The target is a lipid/polyisoprenoid-binding YceI-like domain-containing protein from Flavobacteriales.

Target sequence: MKAFLTVVPLLFGIFMSAQDNYIQISGSTNINTFKCTNNTFRTPGGNFSISERNLPNIALKVDDFDCRNKMMTSDFQKTLSAEDHPYLNIRFLSLDKNKAVYNAQIEVKMINRSKIYNITFCLENGKLTGKRSVKFSDFNILPPTKMGGMIVVKDDLNLVFALAANTQ

Starting minibinder: SEKEKKAKLLAAFIKVINKIKKAGPQQKIMDMPDDEVDEDVMEYYEEFKKKNKKNIKGISDKTIREFFKYLAHALA

Modelled complex:
């Protein structure tokens, strides 16, 4: 007699779980490469509202970097002095749109040293992406050595930004 | 040269890690306590020490184990 069960299976995809925001730092040694990802930082509303007047200021918890390997994750966090300096700061200083490309000045602070970089971003499908080569030595960080000096971490690093963004 | 000696020794460590990857006990090296050598790993450890006796002179057994453990993680 009654069998109105019309709404039960509608739900899935409920979670979009996370903001699709991440910042990666990658580098190499004489024997391998490493890629450390931080994706736990948040913005109000889940998306960055990015314009010349509304520039992001992002604090990354150093302990939230994941290098996919427990030992490498621990080594990376120690190299950034996570215990004494728990945040890596990313501050957009300016943003200039030129056609489909966004040119930004970005201040990166690691430990006690800040450096300003010019980084070009592309906006694709609501995602602002950019890449920049930097160096440990830009921040007065000595790349570590391991195994009595047989493994040498190289000075060169790559920063990758992937920010879910609303731009105008 | 000292640089060349280090490169040669590193290559020998990597060669052993690659053998262990084929044989399956790599996870045991990665999880190995500092004060013990797992029995499944012991054969590789002793062979390495025998083949590289000159190049490891002055390096303690503890340090060699630490290097294997680090390298197993780095190449995992």
């Amino acid at each position: 007699m009654k069998a109105f069960l019309t709404v039960v299976p509608l739900l899935f995809g409920i979670f979009m779980s996370a903001q699709d925001n991440y910042i990666q730092i990658s580098g190499s040694t004489n024997i391998n490469t490493f890629k450390c990802t931080n994706n736990t930082f948040r913005t109000p509303g889940g998306n960055f509202s990015i314009s010349e007047r509304n520039l992001p200021n992002i604090a990354l918890k150093v302990d939230d970097f994941d290098c996919r390997n427990k030992m490498m994750t621990s080594d990376f966090q120690k190299t950034l002095s996570a215990e004494d300096h728990p945040y890596l700061n990313i501050r957009f200083l300016s943003l200039d749109k030129n056609k489909a490309v966004y040119n930004a000045q970005i201040e990166v602070k690691m430990i006690n040293r800040s450096k300003i970089y010019n980084i070009t971003f592309c906006l694709e499908n609501g995602k602002l992406t950019g890449k920049r080569s930097v160096k440990f030595s830009d921040f007065n960080i000595l790349p570590p050595t391991k195994m009595g000096g047989m493994i040498v971490v190289k000075d060169d690093l790559n920063l990758v930004f992937a920010l879910a963004a609303n731009t105008q | 040269s000292e640089k060349e000696k280090k490169a040669k020794l590193l290559a020998a460590f990597i060669k052993v890690i690659n053998k262990i990857k084929k044989a399956g006990p790599q996870q045991k090296i990665m999880d190995m306590p500092d004060d013990e050598v797992d029995e499944d790993v012991m054969e590789y450890y002793e062979e390495f020490k025998k083949k590289n006796k000159k190049n490891i002179k002055g390096i303690s057994d503890k340090t060699i184990r630490e290097f294997f453990k680090y390298l197993a993680h780095a190449l995992a």

Every structure and binding outcome here comes from a prediction model, and none has been measured.

The first step is A74E, in the binder's fourth helix, and the resulting complex is predicted to be far looser than with the starting design. A74 makes a backbone hydrogen bond to the target's N32. Glutamate has the same backbone to offer, yet the model can no longer place the binder with confidence. A longer, charged side chain may be hard to accommodate where the main chain comes this close to the target. The starting design remains the best so far.

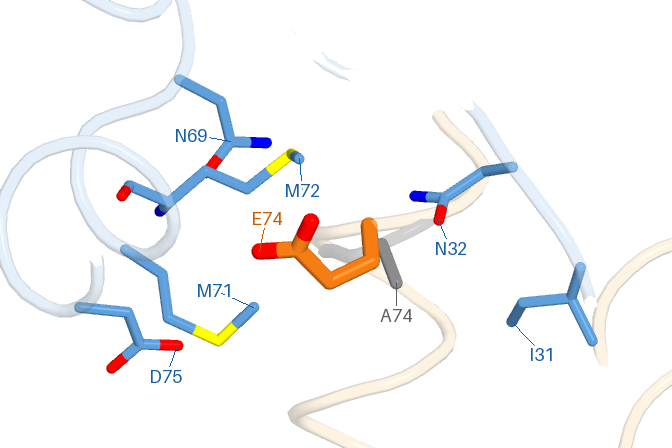
A74E laid onto the earlier design's pose, with the old side chain in gray, the new one in orange and target residues including N32, M71 and M72 in blue. In every panel, a dashed line is a polar contact in that particular model; a bond that most other predictions lack is treated as absent in the text.

With H73Q, one position back, the complex is expected to form about as readily as with the best design so far. H73 hydrogen-bonds through its backbone to the target's N69 and rests against the target's M71, and glutamine does both as well. Neither job seems to need the histidine ring. With nothing gained, H73 stays.

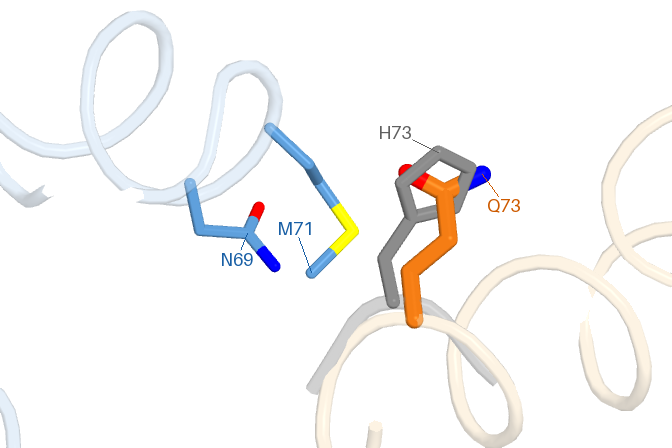
H73Q beside the target's N69 and M71.

In the binder's first helix, the predicted effect of L10F is a large drop in target engagement. L10 lies against the target's M150, while the phenylalanine variant has no reliable placement. Both side chains are hydrophobic, so the likelier problem is shape: a broad, rigid ring may not fit where a branched leucine does.

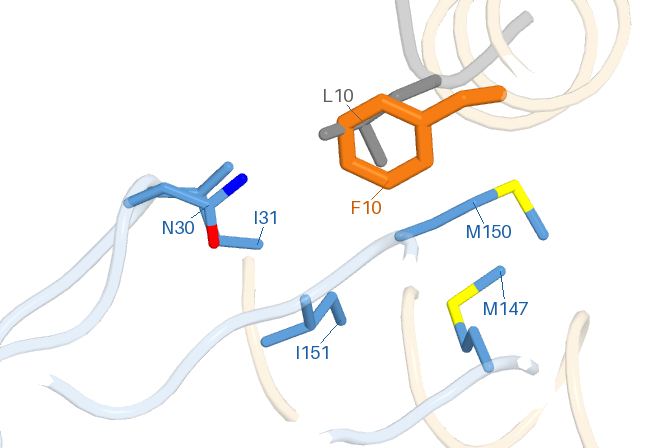
L10F with the target's I31, M147, M150 and I151.

The binder bearing L71F, in the fourth helix, likely forms a much looser complex than the best design so far. The binder's L71 touches the target's M147, and with phenylalanine there the model finds no convincing arrangement of the two proteins. Aromatic rings often pair well with methionine, but they need room, which this position may lack.

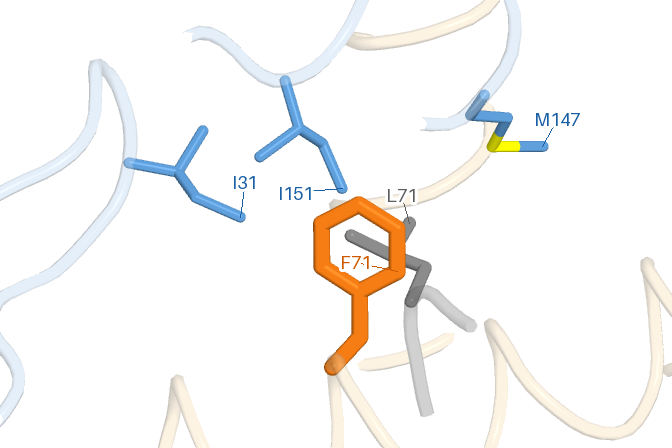
L71F with the target's I31, M147 and I151.

After the replacement K6Y, the complex is predicted to form far less readily. K6, in the first helix, hydrogen-bonds to the backbone of the target's G148 and also lies along M150. Tyrosine keeps the M150 contact but loses the hydrogen bond. Lysine's flexible chain can brush a methionine while delivering its amino group to a backbone oxygen, and a stiff ring probably cannot match that reach. K6 is kept.

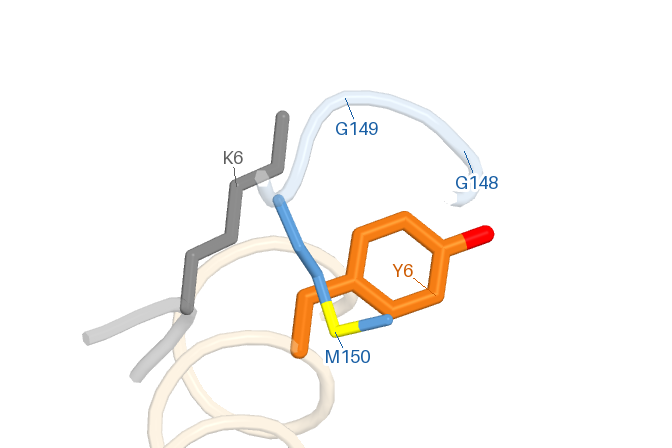
K6Y next to the target's G148, G149 and M150.

For L75F, near the end of the fourth helix, modelled engagement is plainly reduced relative to the best design so far. Phenylalanine meets the target's I31 just as leucine does, but over in the first helix the binder's F13 loses touch with the target's M150. The larger ring may shift how the whole binder sits, so leucine stays.

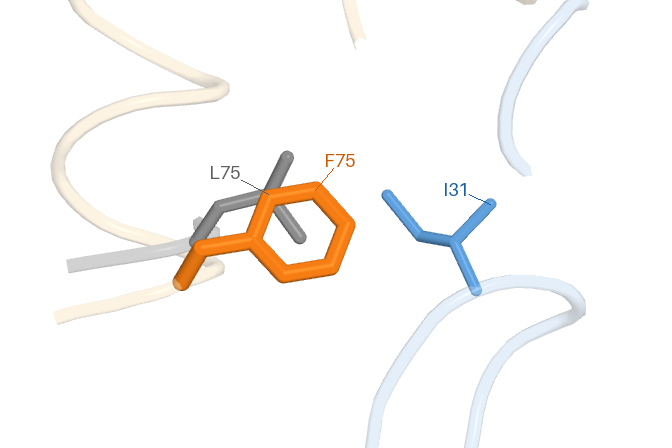
L75F beside the target's I31.

The next step, L10V, gives a complex that is likely far looser. Where leucine reaches the target's M150, valine leaves the binder's placement uncertain. Valine is shorter and branches right next to the backbone, which also suits a helix less well. Since phenylalanine fares poorly too, this position appears to want a particular shape as well as a greasy surface.

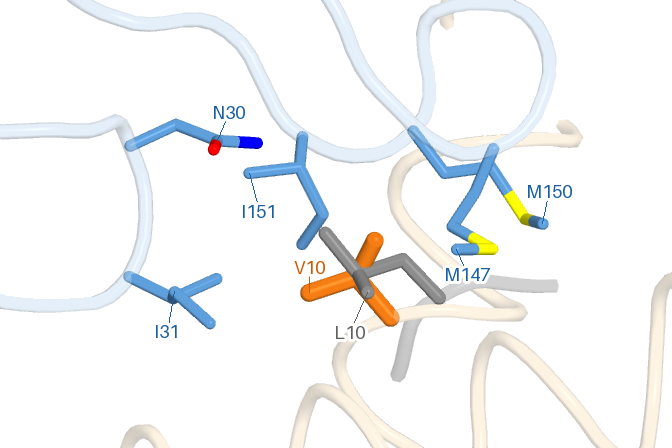
L10V with the target's I31, M147, M150 and I151.

With L10N, the complex is expected to form much less readily than with the best design so far. Leucine's contact with the target's M150 gives way to a binding arrangement the model cannot settle on. Asparagine resembles leucine in outline, but its amide needs hydrogen-bond partners, and a methionine side chain is a poor one.

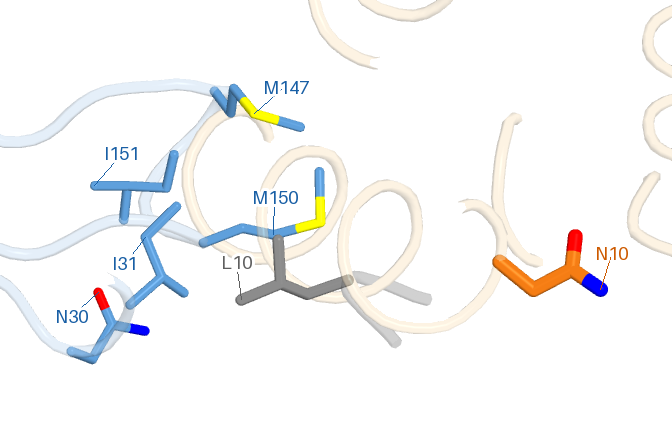
L10N laid onto the earlier design's pose, near the target's I31, M147, M150 and I151.

The computed effect of L10M is a clear reduction in engagement, though a milder one than for the earlier replacements here. Methionine keeps leucine's contact with the target's M150 and extends to M147 and I151, while the binder's F13 loses M150. A flexible, nonpolar chain seems a passable stand-in, but its extra reach may disturb its neighbor's fit. Touching more of the target does not guarantee a better design, and L10 stays.

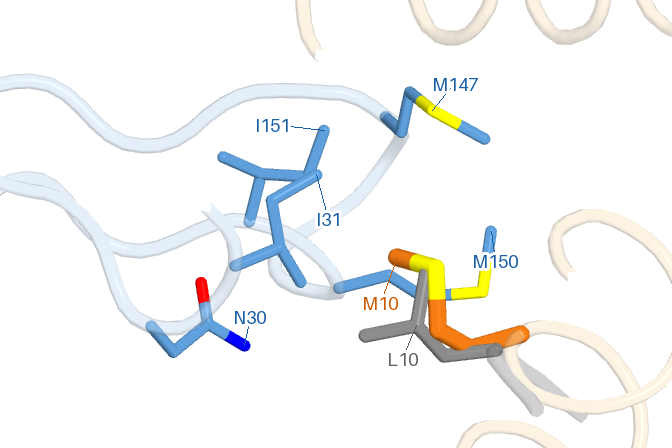
L10M with the target's I31, M147, M150 and I151.

The complex with the binder carrying L71H is likely far looser than with the best design so far. The original leucine sits against the target's M147, whereas the histidine variant cannot be positioned with any certainty. Histidine is more polar than phenylalanine, but both are flat rings and both do badly, which suggests that this spot prefers leucine's aliphatic shape.

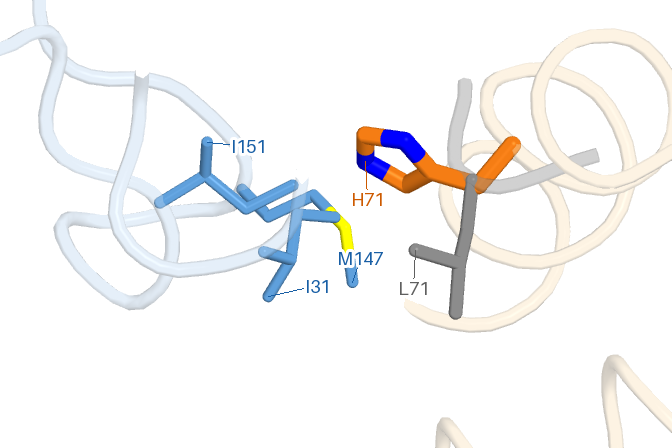
L71H laid onto the earlier design's pose, near the target's I31, M147 and I151.

Following L10K, the complex is predicted to form far less readily. The model again loses confidence in where the binder sits, so there is no dependable counterpart to leucine's contact with the target's M150. Lysine has a hydrocarbon stem, but its charged tip is probably costly among nonpolar side chains. The starting design is still the best so far.

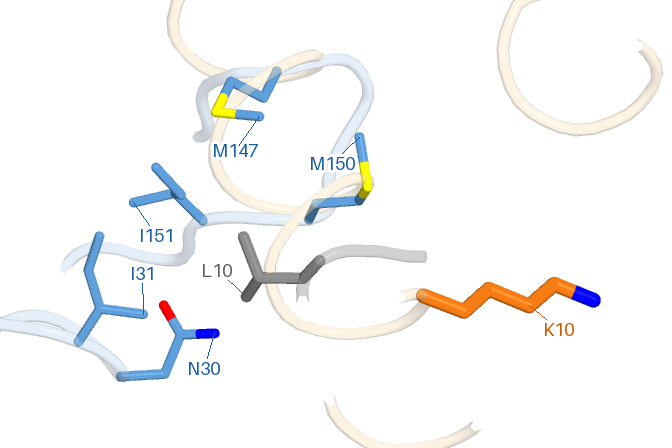
L10K with the target's I31, M147, M150 and I151.

With F67W, in the fourth helix, predicted target engagement is plainly improved. F67 lies against the target's M147 and M150, and tryptophan keeps both while also covering G148. Glycine has no side chain, so a broad ring can settle close to the loop's backbone. Nearby, the binder's Y70 gains a hydrogen bond to the target's D75. Either change could contribute to the gain. W67 is carried forward, and this becomes the best design so far.

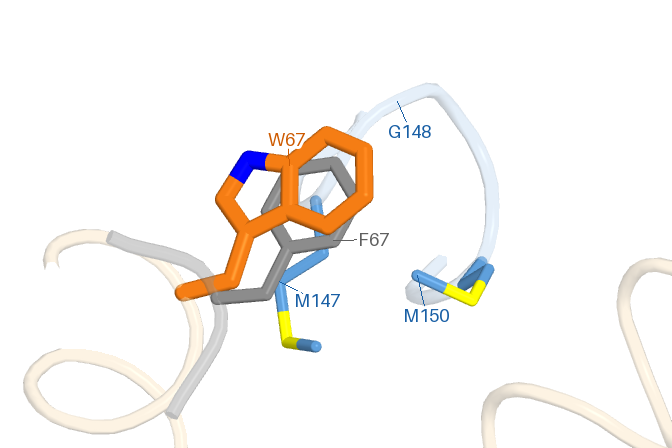
F67W beside the target's M147, G148 and M150.

On that new background, the binder bearing L10W likely forms a far looser complex. Tryptophan retains leucine's contact with the target's M150 and reaches I31 and I151, but the binder's neighboring L9 comes away from M150. As with methionine, new contacts at position 10 come with a loss close by, which suggests that the bulk unsettles the first helix's fit. L10 is kept.

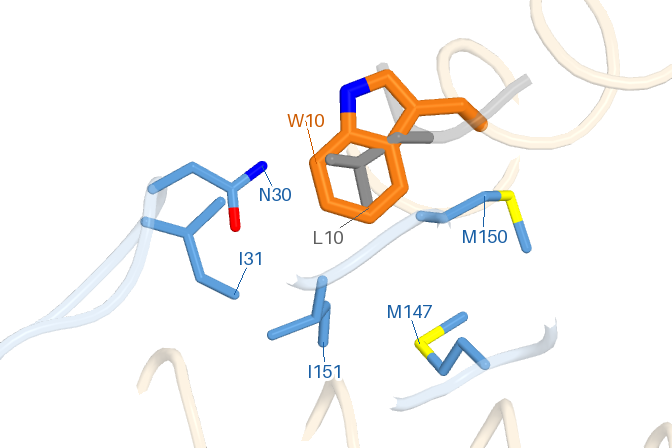
L10W with the target's I31, M147, M150 and I151.

After A76S, at the binder's C-terminus, the complex is expected to form about as readily as with the best design so far. A76 lies just past the fourth helix and has no consistent contact with the target, while serine makes a hydrogen bond to the target's N69. At a chain end that is probably mobile and exposed, such a bond may do little more than replace one to water. The replacement is not kept.

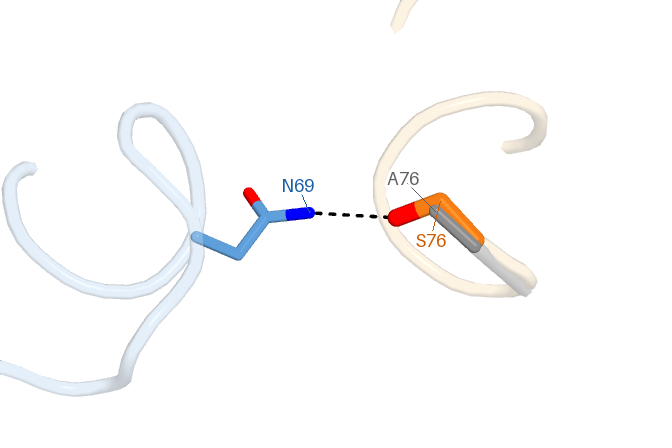
A76S beside the target's N69.

For Y70W, in the fourth helix, the model predicts clearly better engagement than for the best design so far. Y70 touches the target's M71, K146, M147 and I151 and hydrogen-bonds to its D75. Tryptophan preserves all of this, its ring NH being a hydrogen-bond donor like tyrosine's hydroxyl. The binder's L10 also gains contact with the target's I151. Since position 70 has the same partners as before, the benefit may come from a larger ring fitting them more snugly, or from that adjustment at L10. W70 joins W67 in the best design so far.

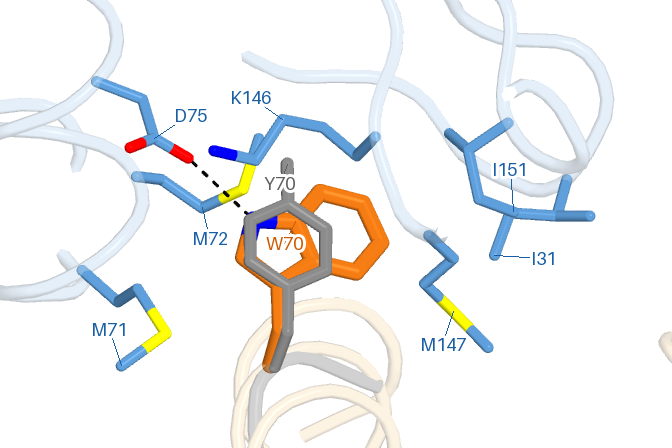
Y70W with the target's M71, D75, K146, M147 and I151.

The binder bearing A74H likely makes a much looser complex than the two-tryptophan design. Histidine keeps alanine's backbone hydrogen bond to the target's N32 and adds contact with the target's M71 and M72, so no lost contact accounts for the drop. Taken with the glutamate result, it suggests that larger, more polar side chains fit poorly here. A74 stays.

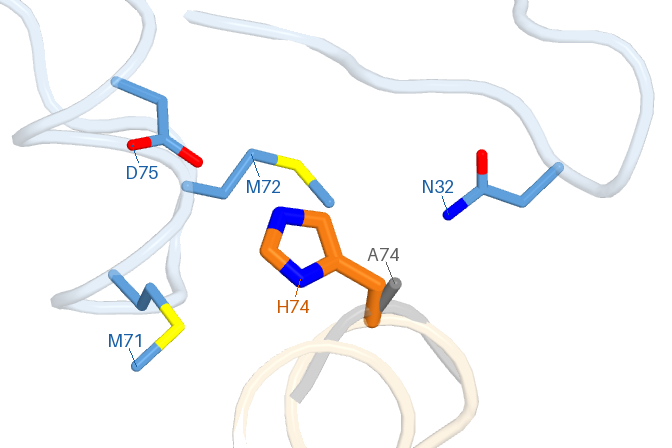
A74H with the target's N32, M71, M72 and D75.

With A76S, now tried alongside both tryptophans, the complex is predicted to form about as readily as without it. Serine again hydrogen-bonds to the target's N69, where alanine has no lasting contact. The same result on two backgrounds suggests that this bond is worth little, and alanine remains.

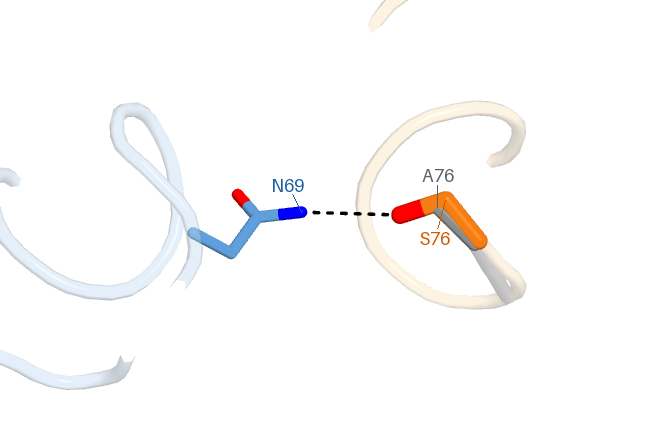
A76S in the design carrying W67 and W70, beside the target's N69.

The best design overall carries F67W and Y70W. It is predicted to bind far better than the starting design, and the model is confident in its interface.

Final sequence: SEKEKKAKLLAAFIKVINKIKKAGPQQKIMDMPDDEVDEDVMEYYEEFKKKNKKNIKGISDKTIREWFKWLAHALA

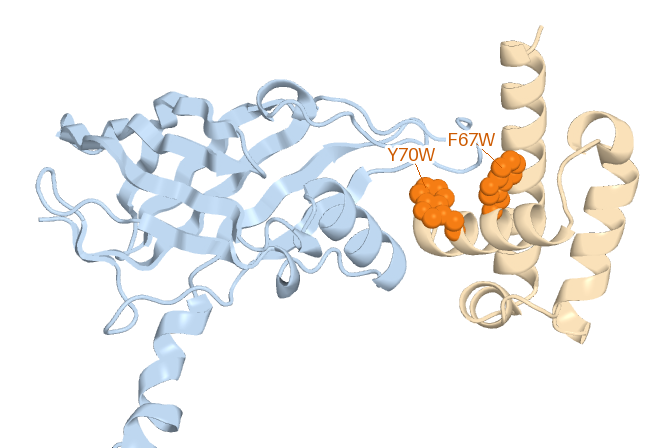
The final complex, with the target in pale blue, the binder in pale orange and the side chains that differ from the start as orange spheres.

The predictions favor a binder that grips the target's methionine-rich loop, from K146 to I151, between two helices. From the binder's first helix, K6, L9, L10 and F13 gather around the target's M150, with F13 also reaching M147. From the fourth, W67, W70 and L71 close on M147, and W70 bridges to the target's M71 and D75. The binder's K69 and H73 also touch that M71, while the end of the helix meets the target's I31, N32 and N69.

Large aromatic side chains are favored at binder positions 67 and 70, where tryptophan improves on a ring that is already present, and at 70 it still supplies a hydrogen bond. Position 6 favors lysine, apparently for its reach to the target's G148 backbone. Positions 10, 71 and 75 favor leucine, and position 10 does worse with every alternative tried, whether smaller, larger, polar or charged. Position 74 does best with the small alanine. There is more freedom at 73, which accepts glutamine, and at 76, which accepts serine.

The predictions argue against rings at binder positions 6, 10, 71, 74 and 75, and against charge at 10 or 74. They also give little reason to chase extra contacts for their own sake, especially when a neighboring residue loses its hold on the target's M150.